Editing a minibinder against Faustovirus YwqK

The target was YwqK, a Faustovirus protein annotated as part of a toxin-antitoxin system, and the sequence used may represent just one domain. The site spanned several strands and neighbouring loops, mixing aromatic and aliphatic side chains with charged ones. All structures here were computed, and each verdict on binding is a prediction from scoring a modelled interface, not a measurement.

Target sequence: MSYNCYLMKFNFAFIKLKFVCYKTPKGGTMSAPKKPQVLIEEFEHGKCESEITSTDGRDIIKHGPSKTWLKSRLVLSEHYKHGKRDGLQTKYYTNGDVYKTVNWVDGVKHGDVCVNLENGNCVKYTNVNGEISGPKYTWNARGDLIECVEFD

Starting binder sequence: MEEEEEEEIREDLIERVRILVRYMKKDPDIAEKILKKLRTMPVSEAAEIYQELLDRVVSKNLFDDDDDDEEEED

The 74-residue binder met the target mainly through its first and third helices. Helix 1 lay along target Phe14, Phe43, His45, Leu70 and Lys71, while helix 3 ran from target Tyr99 and Lys91 past Glu41 toward Phe12. Each round edited the working design, meaning the best one so far, and every edit below refers to the binder.

Round 1. Glu52Tyr and Asn61Thr together scored level with the starting design. Both sat on helix 3. Glu52 had formed a salt bridge with target Arg85, which the neutral tyrosine only grazed, while Thr61 found target Phe10, where the asparagine had made no lasting contact. Either the loss and gain cancelled or neither mattered much. The edits were not kept.

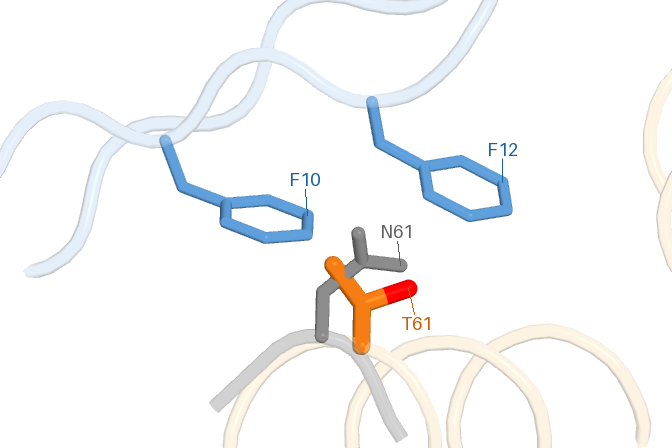
Asn61Thr near target Phe10 and Phe12, with the old side chain in gray, the new one in orange and target residues in blue. In every panel, a dashed line is a polar contact in that particular model; a bond that most other predictions lack is treated as absent in the text.

Round 2. With Arg16Leu and Tyr50Arg, the binder scored far below the working design. Arg16 on helix 1 and Tyr50 on helix 3 had both rested against target Phe43. The variant could not be placed reliably, so its new contacts were unknown. Changing two partners of that ring at once may have undone the fit, but neither edit could be blamed individually, and both were dropped.

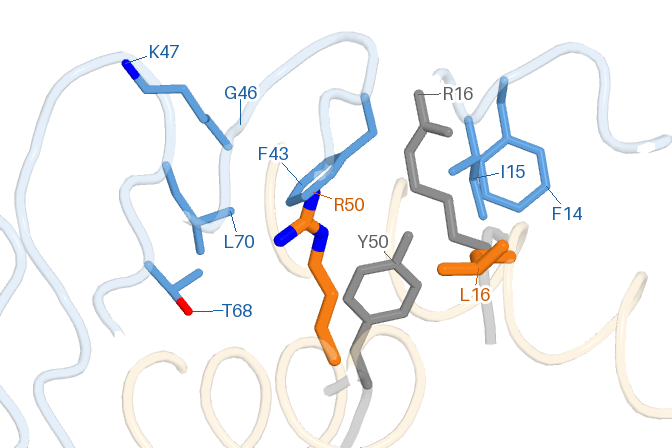
Arg16Leu and Tyr50Arg overlaid on the earlier pose, near target Phe14, Ile15, Phe43 and Leu70.

Round 3. Ser44Asn, Ala47Arg, Glu52Ala and Leu54Phe, all on helix 3, were predicted to impair binding severely. Ser44 had sat against target Val75 and Lys91, Ala47 just within reach of Thr68, Val75 and Leu76, and Leu54 against Glu41. Three side chains grew, and the alanine could not preserve the salt bridge to target Arg85. Crowding was a plausible cause, though no dependable pose emerged to confirm it. The set was discarded.

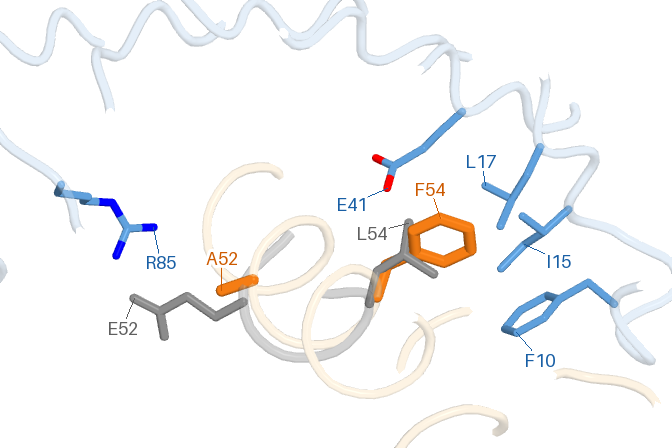
Leu54Phe and Glu52Ala overlaid on the earlier pose, with target Phe10, Leu17, Glu41 and Arg85.

Round 4. Asn61Glu left the prediction essentially unchanged. Like the threonine before it, the glutamate reached target Phe10, and binder Val58 also touched that ring. Position 61 seemed tolerant, with its contact to Phe10 worth little. Asn61 stayed.

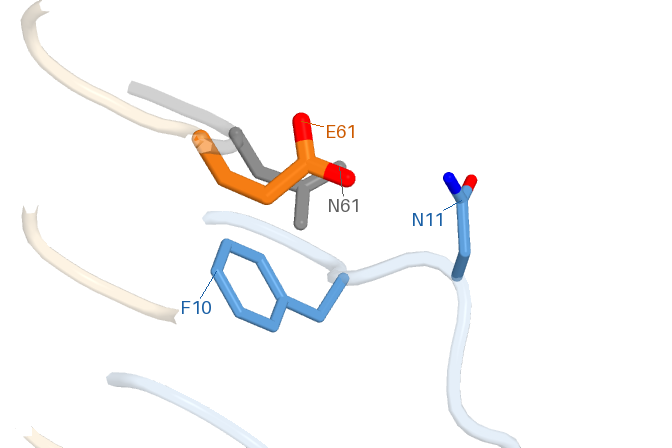
Asn61Glu beside target Phe10 and Asn11.

Round 5. The combination of Ile9Asn, Glu45Arg, Glu48Ile and Leu62Phe underperformed badly in silico. Ile9 had leaned on target Leu70 and Lys71, and Leu62 on Ile60. Glu45 had formed salt bridges with target Lys91 and Lys100, while Glu48 had paired with Lys91 and hydrogen bonded to Gln89. Removing both acids and presenting an arginine to those lysines was a likely liability, as was making position 9 polar. The model gave no trustworthy arrangement, the four effects could not be separated, and none of the edits was retained.

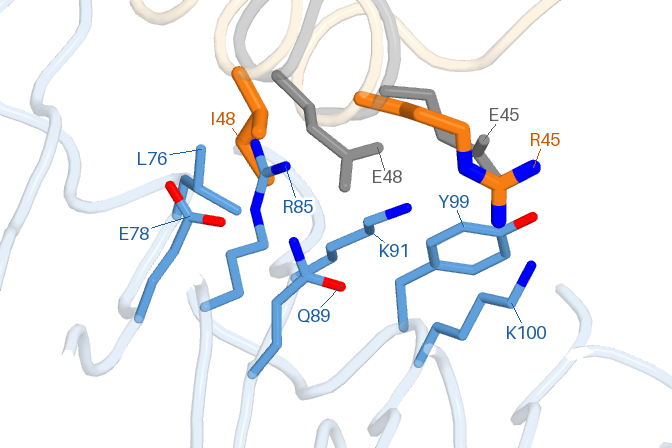
Glu48Ile and Glu45Arg overlaid on the earlier pose, with target Gln89, Lys91, Tyr99 and Lys100.

Round 6. Tyr23His came out even with the working design. On helix 1, the tyrosine had only brushed target Phe12, whereas the histidine lay against both Phe10 and Phe12. Elsewhere, binder Glu52 lost its packing with target Arg85. The extra ring contacts brought no net benefit, and Tyr23 remained.

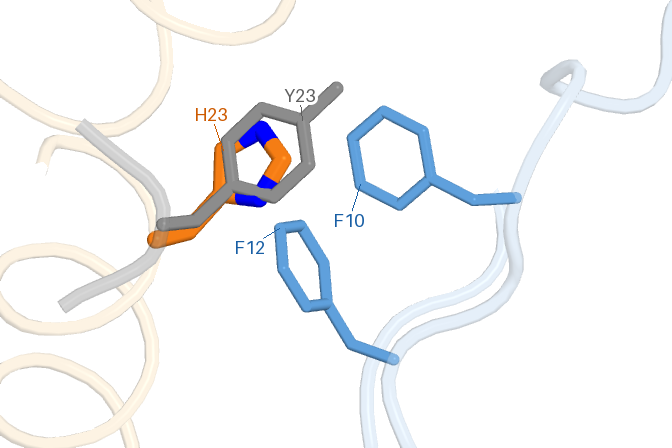
Tyr23His with target Phe10 and Phe12.

Round 7. Leu13Ile made no real difference to the score. Both isomers touched target Leu70 from helix 1, suggesting that either shape supplied enough nonpolar surface. Binder Glu52 again eased away from target Arg85. The leucine was kept.

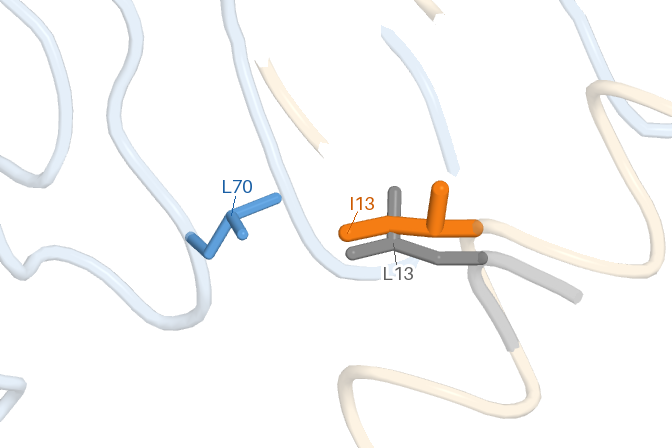
Leu13Ile next to target Leu70.

Round 8. Ser44Trp was far inferior by the score. The serine, near the start of helix 3, had fitted against target Val75 and Lys91, and with tryptophan the binder had no reliable placement. Because this edit came alone, the loss belonged to position 44, most likely because the large indole ring had no room. It was rejected.

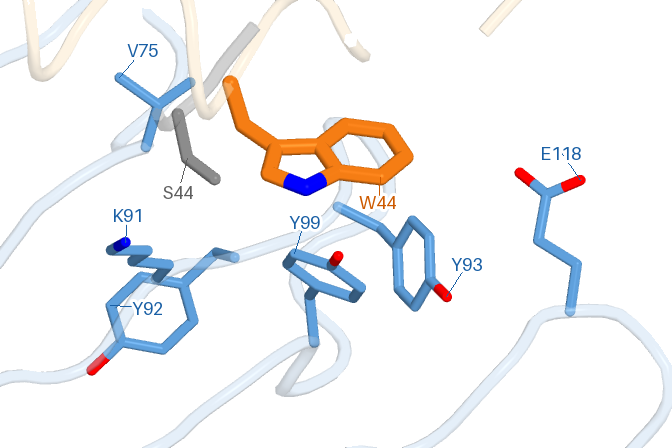
Ser44Trp among target Val75, Lys91, Tyr93 and Tyr99.

Round 9. Ser44Val was predicted to improve binding. Valine kept the contacts with target Val75 and Lys91 and added Tyr99. Binder Ala47 also settled against target Leu70, Glu48 against Leu76, and Val58 against Phe10. Taken with the tryptophan result, this suggested a small, largely nonpolar space that valine filled better than serine without overfilling it. The variant became the working design.

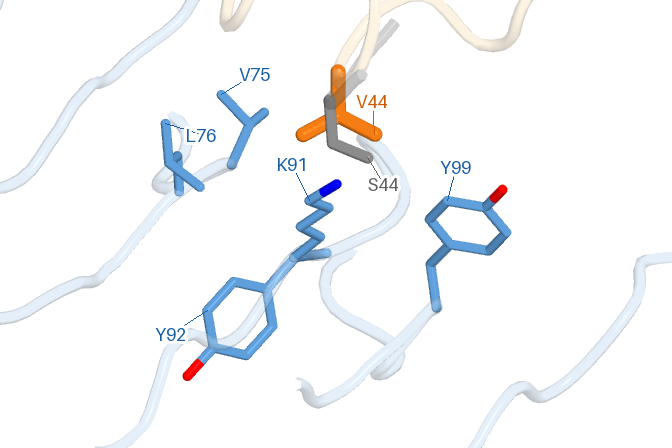
Ser44Val with target Val75, Leu76, Lys91 and Tyr99.

Round 10. Ile9Val with Glu52Asp came out ahead in the prediction. Val9 held on to target Leu70 and Lys71 and also reached His45. Asp52 kept the salt bridge to target Arg85, though it no longer lay against that side chain. A few other contacts disappeared, including binder Glu48 with target Leu76. Each edit removed one carbon while preserving the chemistry, perhaps letting the helices seat better, but their shares of the gain were unknown. Both were carried forward.

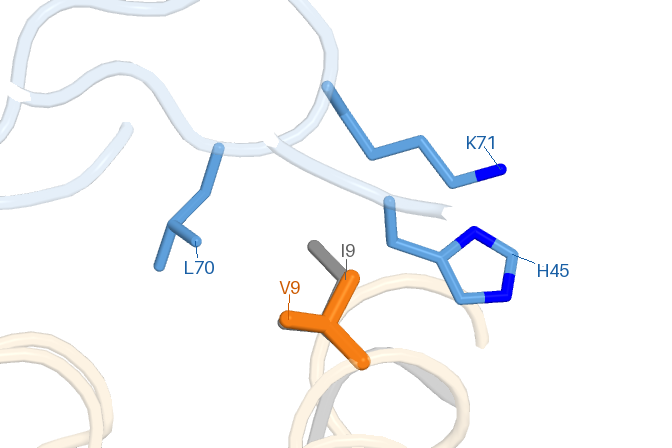
Ile9Val with target His45, Leu70 and Lys71.

Round 11. Arg16Asp scored below the working design. The arginine had lain against target Phe43 and hydrogen bonded to the backbone of Phe14. Aspartate made no persistent contact, and the binder shifted. New contacts elsewhere, including a hydrogen bond from binder Asp12 to target His45, did not compensate. A short acid presumably lacked both the reach to cover the ring and the donor groups to meet a backbone carbonyl. Arg16 was retained.

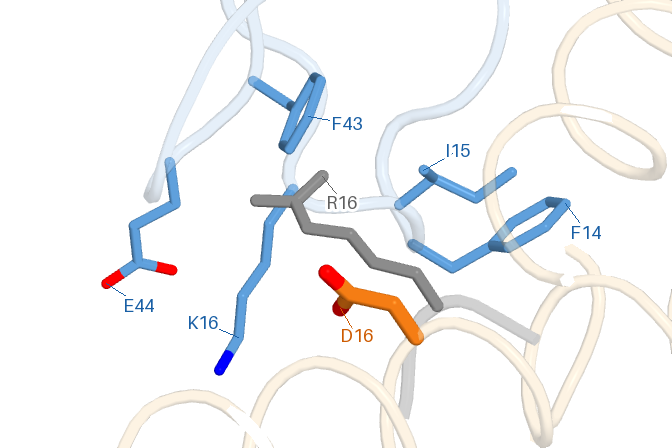
Arg16Asp near target Phe14, Ile15, Lys16 and Phe43.

Round 12. Tyr50His outperformed the working design in silico. Histidine touched target Phe43 just as tyrosine had, so the visible gains lay elsewhere: binder Arg16 met target Ala13 and Ile15, and Glu48 regained Leu76. The smaller ring may have preserved the aromatic contact while giving its neighbours room to settle. His50 joined the working design.

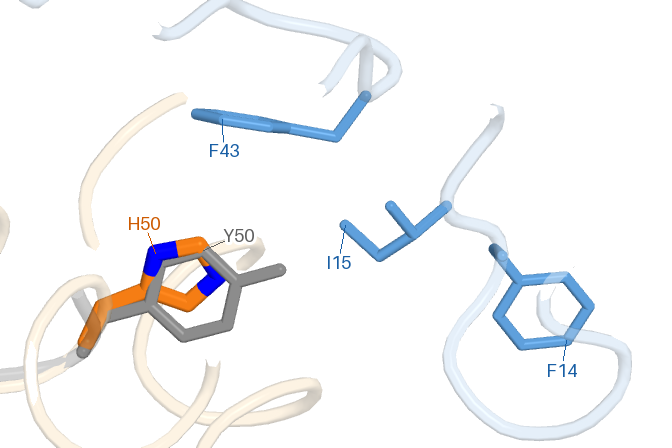
Tyr50His with target Phe14, Ile15 and Phe43.

Round 13. Glu5Leu, Tyr23Phe, Asn61Val and Asp67Glu together came out behind in the prediction. The first three kept their respective contacts with target Lys71, Phe12 and Phe10, and position 67 stayed clear of the target. Binder Met1, however, lost its hold on target Leu70, Lys71 and Arg73. Removing an acid near that basic patch might have unsettled the N-terminus, but Glu5Leu was never tested alone. All four were set aside.

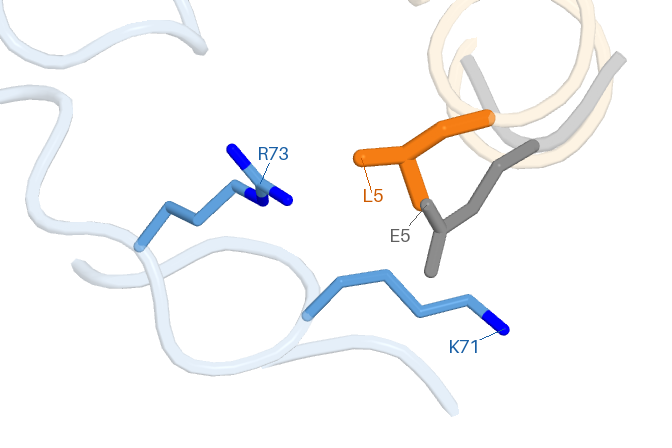
Glu5Leu near target Lys71 and Arg73.

Round 14. Pro42Glu was neither superior nor inferior by the score. From the loop before helix 3, the glutamate kept proline's contact with target Tyr99 and added Tyr93, but it also approached target Glu118. Repulsion between the acids may have offset the added packing. The working design did not change.

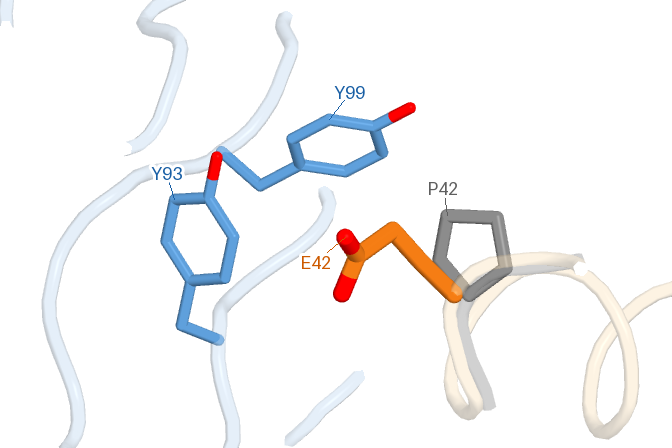
Pro42Glu beside target Tyr93 and Tyr99.

Round 15. Asp12Glu, Pro42Glu, Val58Arg and Ser59Leu as a group scored above the working design. Asp12 had touched target His45 while sitting near the like charge of Glu44. The longer Glu12 lay along target Phe43, Glu44 and His45 and hydrogen bonded to the backbone of the latter two. Arg58 kept target Phe10, exchanged Leu17 for Leu39, and formed a salt bridge with Glu41, despite lying close to the positive Lys62. Glu42 behaved as before, and Leu59 merely skimmed target Ile60. The binder shifted, bringing its Leu13 onto target Phe43 and its Arg16 into a hydrogen bond with the backbone of target Lys16. Since Pro42Glu alone had been neutral, the new polar contacts at 12 and 58 were the likeliest explanation, though neither was isolated. All four edits were adopted.

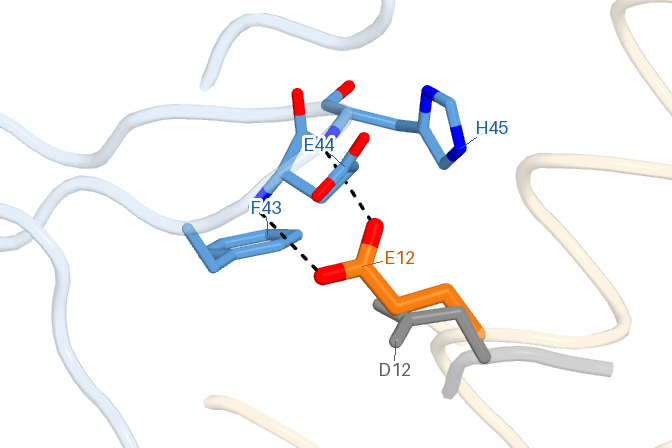
Asp12Glu with target Phe43, Glu44 and His45.

Round 16. Tyr23Phe and Glu73Ser yielded a score much like that of the working design. Phe23 lost the tyrosine's contact with target Phe12, and position 73, in the acidic tail, engaged the target in neither form. Binder Val57 gained target Phe10, while Arg16 lost its backbone hydrogen bond. Position 23 again appeared forgiving, and the pair was not taken up.

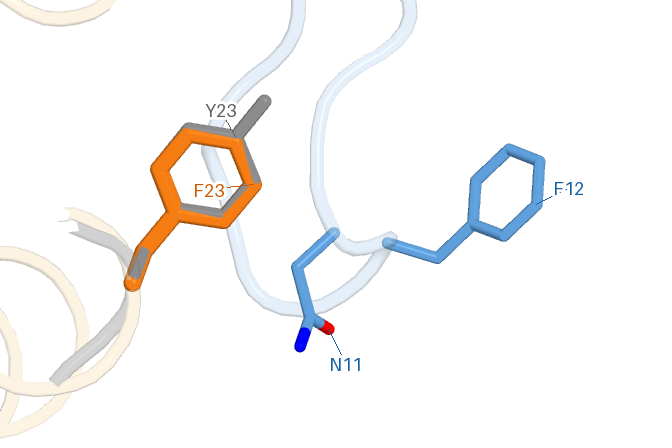
Tyr23Phe near target Asn11 and Phe12.

Round 17. Asp66Leu with Glu73Ser had no appreciable predicted effect on binding. Neither tail position held a contact with the target before or after, which probably explained why two negative charges could go unmissed. Binder Arg16 picked up target Ile15, to no evident advantage. Neither edit was kept.

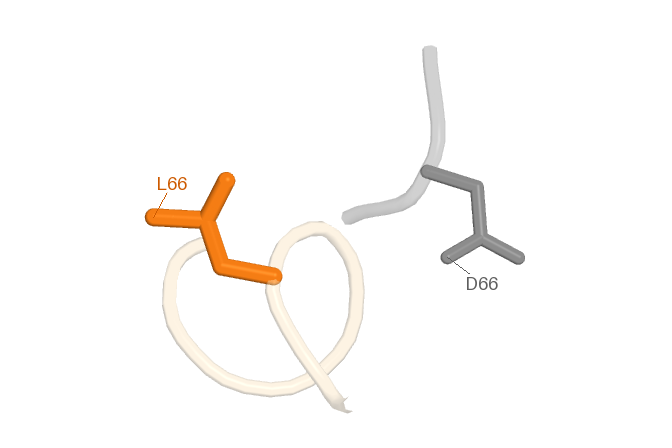
Asp66Leu, with the old binder overlaid on the new pose and no target residue near enough to draw.

Round 18. Glu73Ser by itself tied with the working design. Serine, like glutamate, found no stable partner on the target, consistent with the two rounds in which this edit had company. Glu73 was left in place.

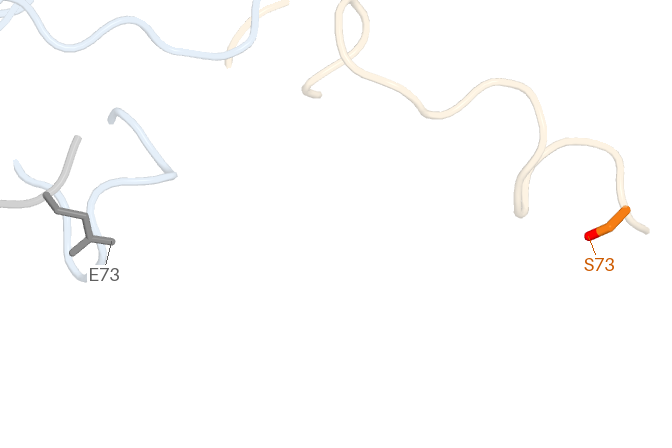
Glu73Ser, with the old binder overlaid on the new pose and no target residue within drawing range.

The best design overall was the one from round 15, carrying Ile9Val, Asp12Glu, Pro42Glu, Ser44Val, Tyr50His, Glu52Asp, Val58Arg and Ser59Leu. It scored far above the starting design, and its interface was predicted with confidence.

Final binder sequence: MEEEEEEEVREELIERVRILVRYMKKDPDIAEKILKKLRTMEVVEAAEIHQDLLDRVRLKNLFDDDDDDEEEED

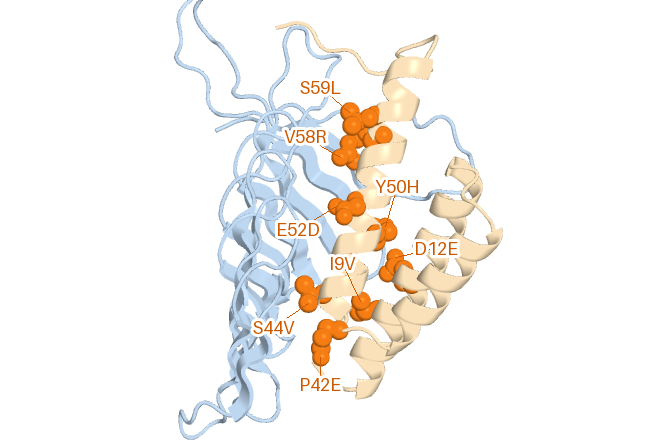
The final complex, with the target in pale blue, the binder in pale orange and side chains that differ from the start as orange spheres.

The predictions favored a close fit in two regions. Around target Phe43, they preferred a long hydrogen bond donor at binder position 16, arginine over aspartate, and a compact ring at 50, histidine over tyrosine. Against target Val75, Lys91 and Tyr99, they preferred a small nonpolar side chain at binder position 44, with valine the best of those tried.

Other preferences rested on grouped edits and were less certain. On the binder, these were valine at 9 against target Leu70, glutamate at 12 reaching the backbone of target Glu44 and His45, and arginine at 58 opposite target Glu41. Acids at binder positions 45, 48 and 52 complemented target Lys91, Lys100 and Arg85. Binder positions 23, 42, 61, 66 and 73 tolerated substitution, and extra contact with target Phe10 did not by itself raise the score.

The predictions argued most directly against a bulky residue at binder position 44 and a short acid at 16. They also cautioned against replacing Arg16 and the ring at 50 together, enlarging several inward-facing residues of helix 3 at once, or stripping the acids that faced the target's lysines.